# Nanobody variants against an actinomycete molybdopterin synthase sulfur carrier subunit

The starting design is a 122-residue nanobody (VHH) with no reliably predicted position on its target, the molybdopterin synthase sulfur carrier subunit from Actinomycetes. All structures and outcomes here come from computation, and none has been measured in an experiment.

Starting design: EVQVVESGGGLVQPGGSLRLSCAASGFTSDAKIRSFGWYRQAPGNQHERVAIIIAGDDTEYPDSVKGRFTISRDNAKNTGYLQMNSLKSEDTAVYYCATILLYSDNTIKLYWGQGTQVTVSS

Target, possibly one domain of the full protein: MVDVTGISVRYFAAAADAAGCTKETLDLPATADLGQVKDLLLAKYGPGMQQVLSVSAFLVDSELTRDLTRTAGAQVDVLPPFAGG

Computed backbone of the complex, before any changes:
């Protein structure tokens, strides 16, 4: 059916500091939602990532979103807050 | 082989309670369970995240179940629990446990159970 091998995640600014890397592939199908992505990141990186994610948005298909029910797709960017955001 | 097995589902009247269990086994000794999570899916709906407990015993719930559901874990038994109180017909769904394991090589993996049916009807 779906043969997706993972979701590529890119980390920016404080998110990269919390992850200790700028990108990685999570073992989740692209049909997973952003809540599942968040859960994996919290489980892997712990409280430091929780703090960053609590104030971050996700970029999916060129749209910023905080809606955890949104399907992640093949690539997700983790973006800490911007001025005026 | 890693196995995640849910139990405790069933038929209950509105206002009732159920306690779901999620037992994880079959993982290698270098793995640690970092999280238990519960998701649910009713026919015709997308699945909904209903509870998660992370290392350090931090929990999160959506507003739809907050105050009624409580997630917990027993590390000695590699088991997560979901206590569901004040059940409503809207809680009728198949409930899936998600277990997240962190391995010594820093690999992180999510494992799903097969689900347990919860039916709330008068």
């Amino acid at each position: 059916m779906v043969d997706v091998t993972g979701i590529s995640v890119r980390y920016f600014a404080a998110a990269a500091d919390a992850a200790g890397c700028t990108k990685e592939t999570l073992d989740l199908p692209a049909t997973a939602d952003l809540g599942q992505v968040k859960d994996l990141l919290l489980a892997k990186y712990g409280p430091g990532m929780q703090q960053v994610l609590s104030v971050s948005a996700f970029l999916v298909d060129s749209e910023l979103t905080r809606d955890l029910t949104r399907t992640a797709g093949a690539q997700v960017d983790v973006l800490p807050p911007f001025a005026g955001g | 082989e890693v196995q995640v097995v849910e139990s405790g589902g069933g038929l209950v009247q509105p206002g009732g309670s159920l306690r779901l269990s999620c037992a994880a086994s079959g993982f290698t000794s270098d793995a640690k369970i970092r999280s238990f999570g519960w998701y649910r899916q009713a026919p015709g709906n997308q699945h909904e995240r209903v509870a998660i407990i992370i290392a350090g015993d931090d929990t999160e719930y959506p507003d739809s179940v907050k105050g009624r559901f409580t997630i917990s874990r027993d590390n000695a038994k590699n088991t997560g629990y979901l206590q569901m109180n004040s059940l409503k017909s809207e809680d009728t769904a198949v409930y899936y446990c998600a277990t997240i394991l962190l391995y010594s090589d820093n690999t992180i993996k999510l494992y799903w159970g097969q689900g347990t049916q919860v039916t709330v009807s008068s």

Numbering runs sequentially along each chain and follows no antibody scheme. Residues belong to the binder unless marked as the target's. Each variant is made from, and compared with, the best design so far.

Variant 1. T28→S + D58→E trims a CDR1 side chain and lengthens a CDR2 acid, neither of which has contacts that can be assigned in the starting design. Predicted affinity rises sharply, and both changes are kept. The nanobody now takes a defined position, with E58 against target P47 and S28 making no lasting contact. The extra methylene may help position 58 reach the proline ring, though neither change is tested alone.

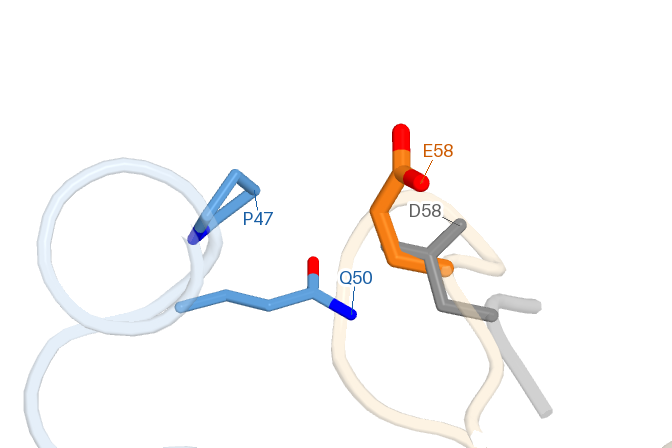
D58→E beside target P47 and Q50, with the old side chain in gray, the new one in orange and target residues in blue. Dashes in these pictures mark polar contacts in a single prediction; the description keeps to bonds found in a majority of the models.

Variant 2. I100→L + I108→Y alters two CDR3 residues lying on a target helix, I100 against target D39, L40 and A43, and I108 against target L40, A43 and K44. The pair is predicted to be strongly deleterious and is dropped. No dependable binding mode emerges. This largely nonpolar patch may be sensitive to altered branching, to a bulky phenol, or to both.

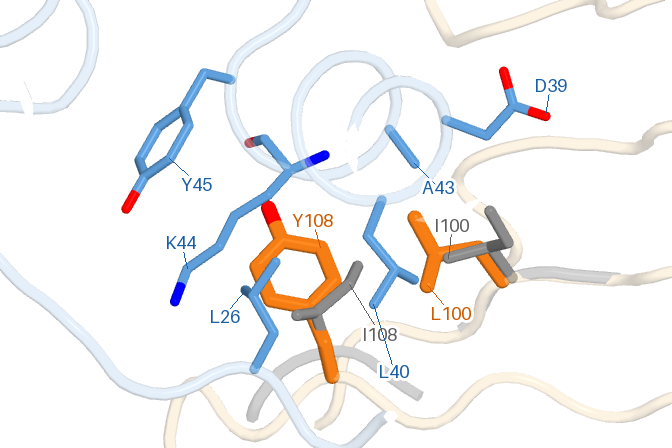
I100→L + I108→Y overlaid on the earlier pose, near target D39, L40, A43 and K44.

Variant 3. A55→I + E58→L adds hydrophobic side chains to CDR2, where A55 grazes target P47 and E58 rests on it. Predicted affinity rises, making this the best design so far. L58 meets both P47 and Q50 of the target, while I55 has no stable partner. Leucine plausibly suits the nonpolar proline ring, but an indirect contribution from I55 is also possible.

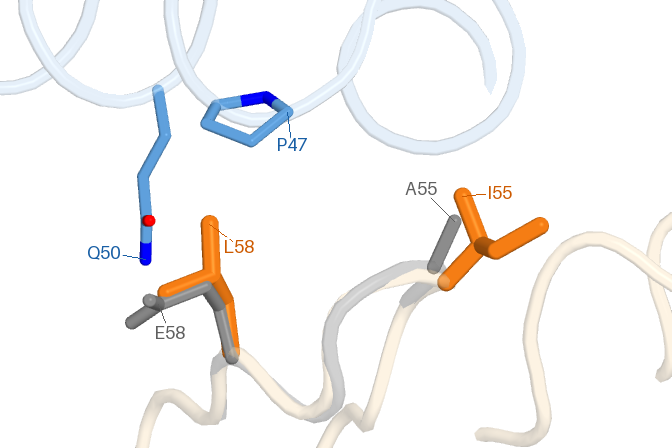
A55→I + E58→L with target P47 and Q50.

Variant 4. L102→Y + N106→Y places two tyrosines in CDR3. L102 lightly touches target K44, and N106 hydrogen-bonds to that lysine through its own backbone. Predicted affinity falls steeply, and neither change is kept. The complex is no longer modelled with confidence. A backbone bond needs no particular side chain, so the rings may instead crowd the site or reshape the loop.

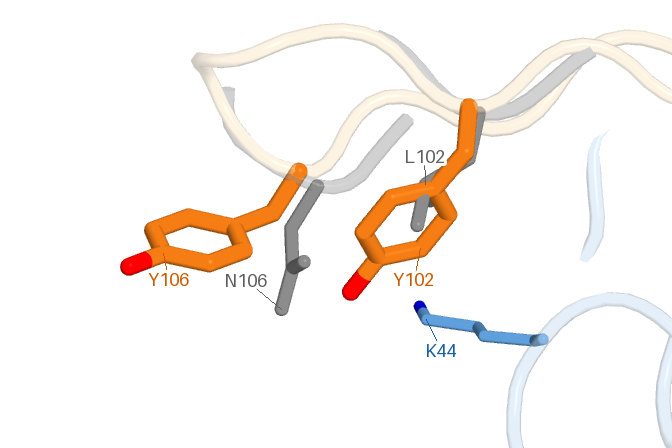
L102→Y + N106→Y superimposed on the earlier pose beside target K44.

Variant 5. S35→I + I52→Y + E60→H spans CDR1 and CDR2. S35 just reaches target A43, I52 lies against target D39, and E60 forms a salt bridge with target K38 and a hydrogen bond with target Q50. The set is predicted to be highly deleterious and is discarded. The nanobody's placement becomes uncertain. Mostly neutral histidine would be a poor partner for lysine, and the other two changes may add too much bulk.

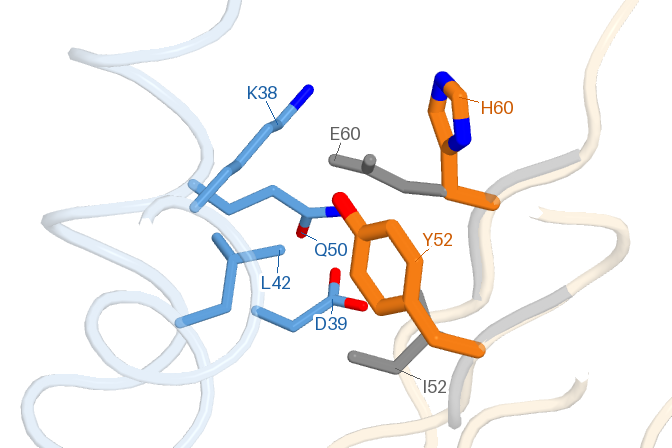
E60→H and I52→Y laid onto the earlier pose, with target K38, D39, L42 and Q50.

Variant 6. I54→W + D57→G + L58→D reworks CDR2. I54 sits against target L42 and G46, where the helix gives way to a loop, L58 covers target P47 and Q50, and D57 has no regular contact. A large fall in predicted affinity rules the set out. With no trustworthy pose to inspect, tryptophan's size and aspartate's short, charged side chain are only suspected causes.

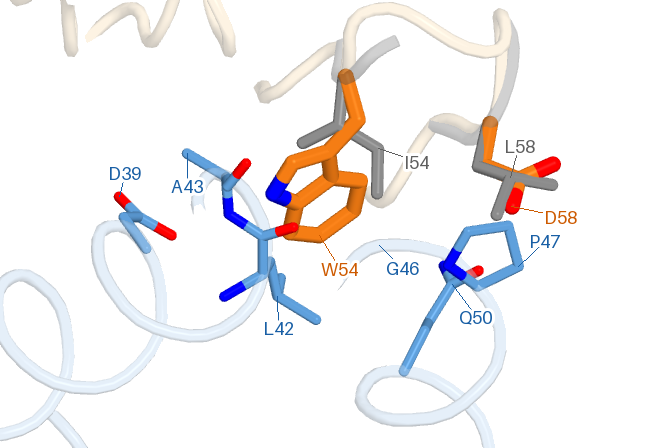
I54→W and L58→D overlaid on the earlier pose, near target L42, G46, P47 and Q50.

Variant 7. I54→W + L58→D + L110→Q repeats two of those changes and adds one at CDR3 L110, which touches target Q36 and L40. Predicted affinity falls a long way, so the best design so far stands. W54 lies on target D39, L42 and A43, D58 has no steady partner, and Q110 retains only target L40. Elsewhere, R34 loses its hydrogen bond to the target K44 backbone, E60 loses its bond to target Q50, and R49 leaves target L68. Such scattered losses suggest that the whole nanobody shifts, perhaps to make room for the indole.

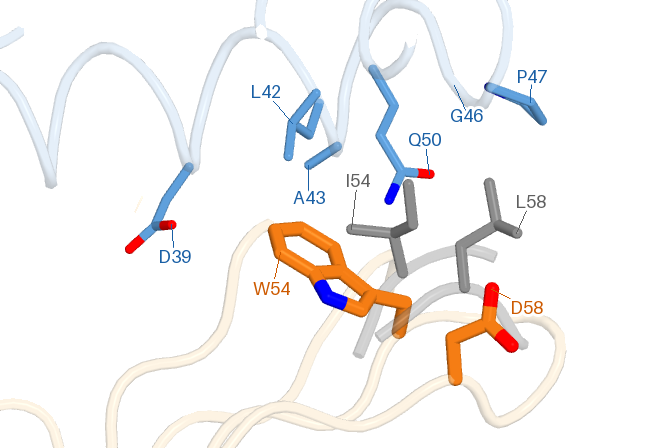
I54→W and L58→D among target D39, L42, A43, G46, P47 and Q50.

Variant 8. I100→W + K109→G enlarges the CDR3 residue on target D39, L40 and A43 and removes a lysine that brushes target loop residue D27. Together they are predicted to be strongly deleterious, and both are dropped. No clear pose remains. Tryptophan may not fit against the helix, while glycine gives up a positive charge near an acid and may loosen CDR3.

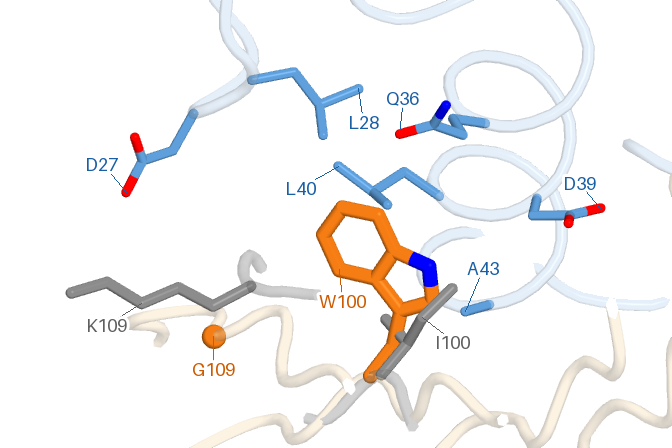
I100→W + K109→G placed on the earlier pose, with target D27, D39, L40 and A43.

Variant 9. I54→D + I108→F replaces the isoleucine on target L42 and G46 and the one on target L40, A43 and K44. Predicted affinity falls sharply, and both isoleucines stay. The modelled arrangement is unreliable. Burying a carboxylate beside a leucine is generally costly, and a rigid ring at 108 may fit poorly, but the two effects cannot be separated.

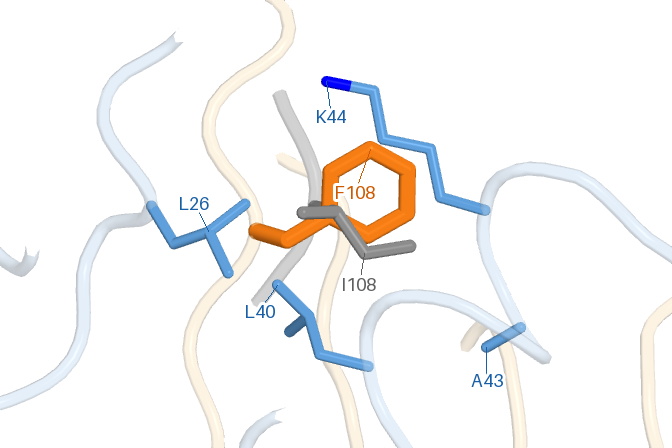
I108→F with target L26, L40, A43 and K44.

Variant 10. S35→F + I52→R + K109→R changes I52, which rests on target D39, along with S35 and K109, which skim target A43 and D27 respectively. The combination is predicted to be very deleterious and is set aside. F35 meets target D39, and salt bridges form from R52 to target D39, R109 to target D27 and R49 to target D33. R49 also moves away from the like charge of target K38, but R52 now lies close to it. R34 loses its bond to the target K44 backbone, and R49 its contact with target L68. Repulsion and disturbed packing probably outweigh the new ion pairs.

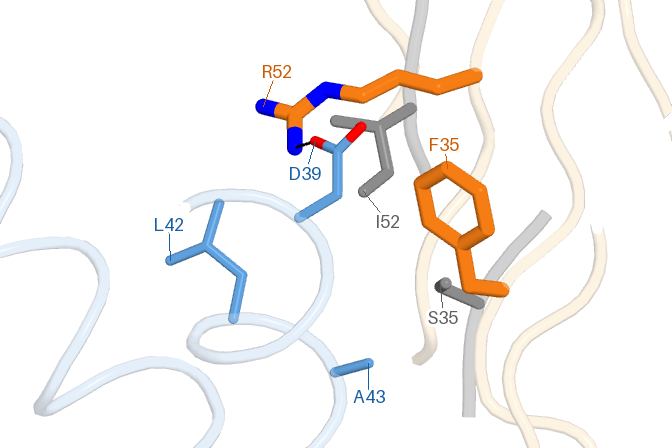
I52→R and S35→F beside target D39, L42 and A43.

Variant 11. I54→Y + L58→E + I100→F restores glutamate where L58 touches target P47 and Q50. It also puts rings where I54 meets target L42 and G46 and where I100 meets target D39, L40 and A43. Predicted affinity falls heavily, and nothing is carried forward. The nanobody has no settled position. Since E58 is compatible with a defined pose in variant 1, the aromatic residues are the likelier cause.

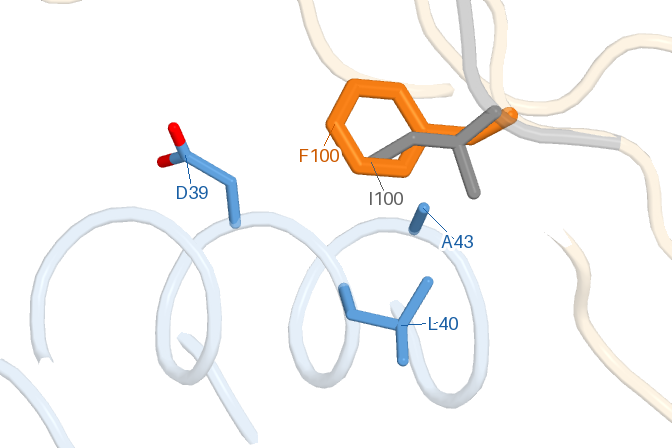
I100→F with target D39, L40 and A43.

Variant 12. E60→Y + L110→F replaces the glutamate bonded to target K38 and Q50 and the leucine on target Q36 and L40. This pair is predicted to be strongly deleterious and is not kept. The new contacts cannot be read reliably. Tyrosine cannot reproduce the salt bridge, which may explain the result, although phenylalanine at 110 could also contribute.

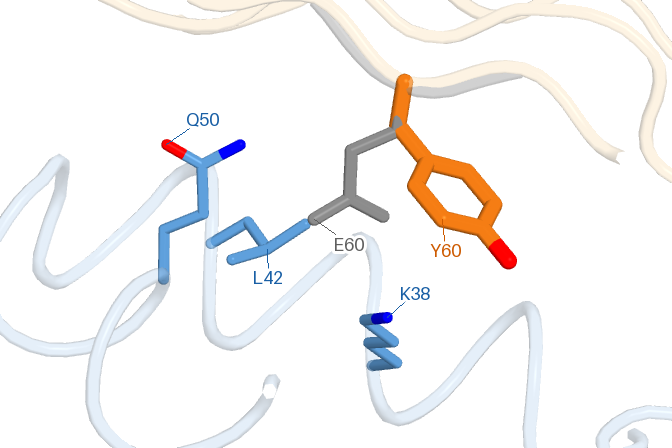
E60→Y superimposed on the earlier pose, near target K38, L42 and Q50.

Variant 13. S35→A + D57→G + L58→E changes a serine in slight contact with target A43, an aspartate with no steady partner, and the leucine on target P47 and Q50. Predicted affinity rises greatly, and this becomes the best design so far. A35 settles against target A43 and E58 against target P47. I52 now reaches target L42, and the T59 backbone hydrogen-bonds to target Q50. Losing the serine hydroxyl may allow closer nonpolar packing, and glycine may let CDR2 adjust. D57→G and L58→E each also occur in an unfavorable variant, so the accompanying changes appear to matter.

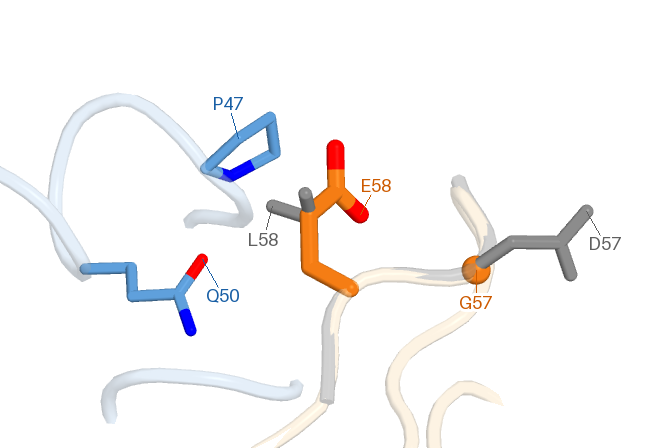
L58→E and D57→G beside target P47 and Q50.

Variant 14. E58→N + E60→L removes two CDR2 acids, the first lying on target P47 and the second engaging target K38 and Q50. Predicted affinity falls steeply, so both glutamates remain. No convincing pose is found. As in variants 5 and 12, losing the negative charge opposite target K38 is a plausible cause, though it is never tested alone.

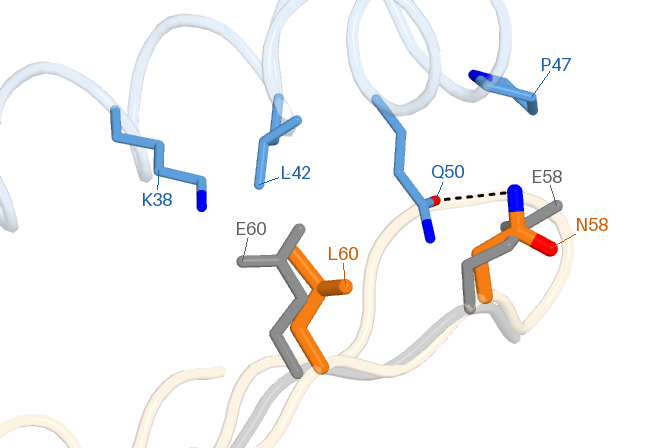
E58→N + E60→L with target K38, L42, P47 and Q50.

Variant 15. E58→D + I100→F + I108→L shortens the acid on target P47 and replaces the isoleucines that together cover target D39, L40, A43 and K44. The changes are predicted to be highly deleterious and are dropped. F100 and L108 keep the same partners, while D58 only grazes target P47 and Q50. Framework Y39 loses its hydrogen bonds to the backbone of target G35 and Q36, and I52 leaves target L42. Differently shaped side chains may thus preserve local contacts while pushing other parts of the interface apart.

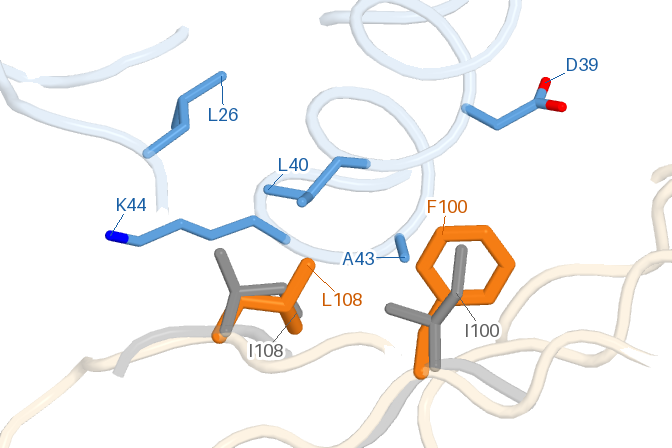
I108→L and I100→F among target L26, D39, L40, A43 and K44.

Variant 16. I52→T + L110→F shrinks the residue on target D39 and L42 and enlarges one on target L40. There is a large fall in predicted affinity, and neither is kept. The binding mode becomes uncertain. Threonine may be too short and polar to cover target L42, and F110, also present in variant 12, may be too bulky.

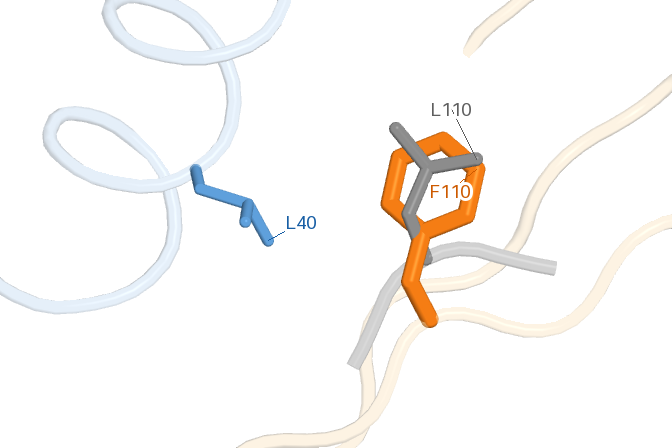
L110→F beside target L40.

Variant 17. E58→M + I100→V removes the charge beside target P47 and takes one carbon from the residue on target D39, L40 and A43. Predicted affinity falls sharply, leaving the best design so far in place. M58 contacts target Q50 instead of the proline, and V100 no longer reaches target D39. The contact of I52 with target L42 and the T59 backbone bond to target Q50 also disappear, suggesting that one or both changes unseat CDR2.

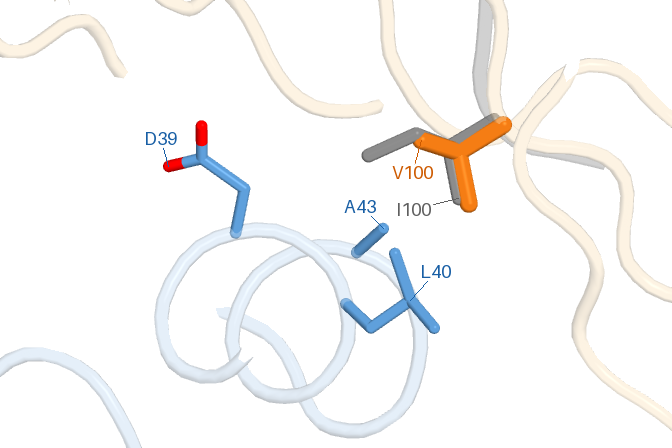
I100→V with target D39, L40 and A43.

Variant 18. I54→V + L110→I makes conservative changes to the residue on target L42, G46 and P47 and to one on target L40. The pair is predicted to be deleterious and is not adopted. I110 still touches target L40, but V54 retains only target L42, and E58 comes off target P47. Valine seems too short to span the end of the helix, although I110 may share responsibility.

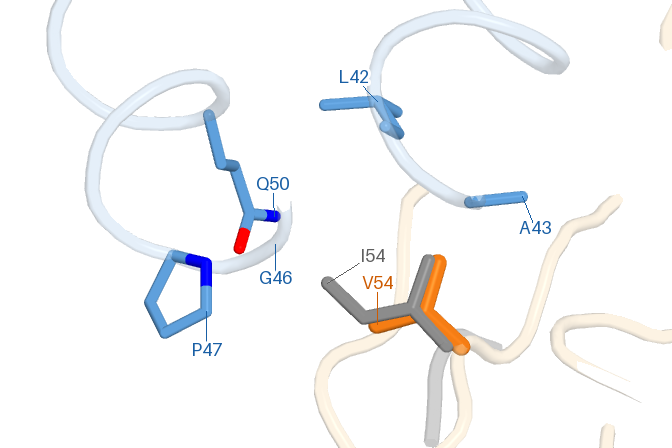
I54→V near target L42, A43, G46, P47 and Q50.

The best design overall is variant 13, which carries T28→S + S35→A + A55→I + D57→G + D58→E and has a far higher predicted affinity than the start.

Final design: EVQVVESGGGLVQPGGSLRLSCAASGFSSDAKIRAFGWYRQAPGNQHERVAIIIIGGETEYPDSVKGRFTISRDNAKNTGYLQMNSLKSEDTAVYYCATILLYSDNTIKLYWGQGTQVTVSS

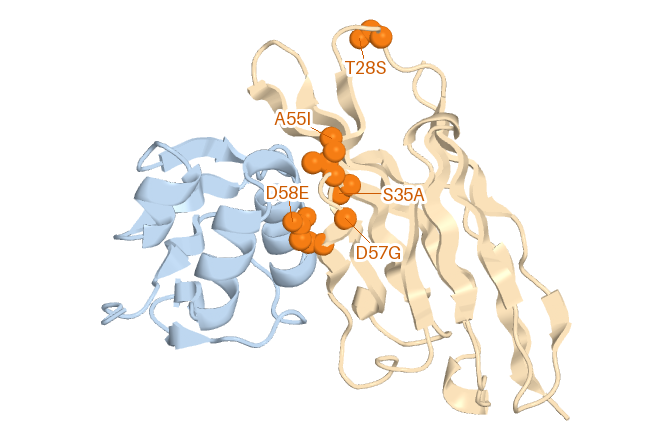
The whole final complex, with the target in pale blue, the binder in pale orange and side chains that differ from the start as orange spheres.

The final interface is modelled with confidence and centers on the target helix from G35 to K44. The predictions favor closely fitted aliphatic side chains here: I100, I108 and L110 around target L40, a small A35 against target A43, and I52 and I54 on target L42.

Around this core they favor complementary polar groups. E60 pairs with target K38, R49 with target D39 and K109 with target D27, while R34 and Y39 hydrogen-bond to the target backbone. Position 58 appears to need enough reach to lie on target P47, which glutamate and leucine both provide.

The predictions argue against aromatic replacements in the aliphatic core, shorter or charged residues in place of its isoleucines, aspartate at 58 and loss of the acid at 60. Because every variant combines changes, these preferences are inferred from recurring patterns. Overall, the predictions favor preserving the close fit along the helix over adding bulk or extra salt bridges.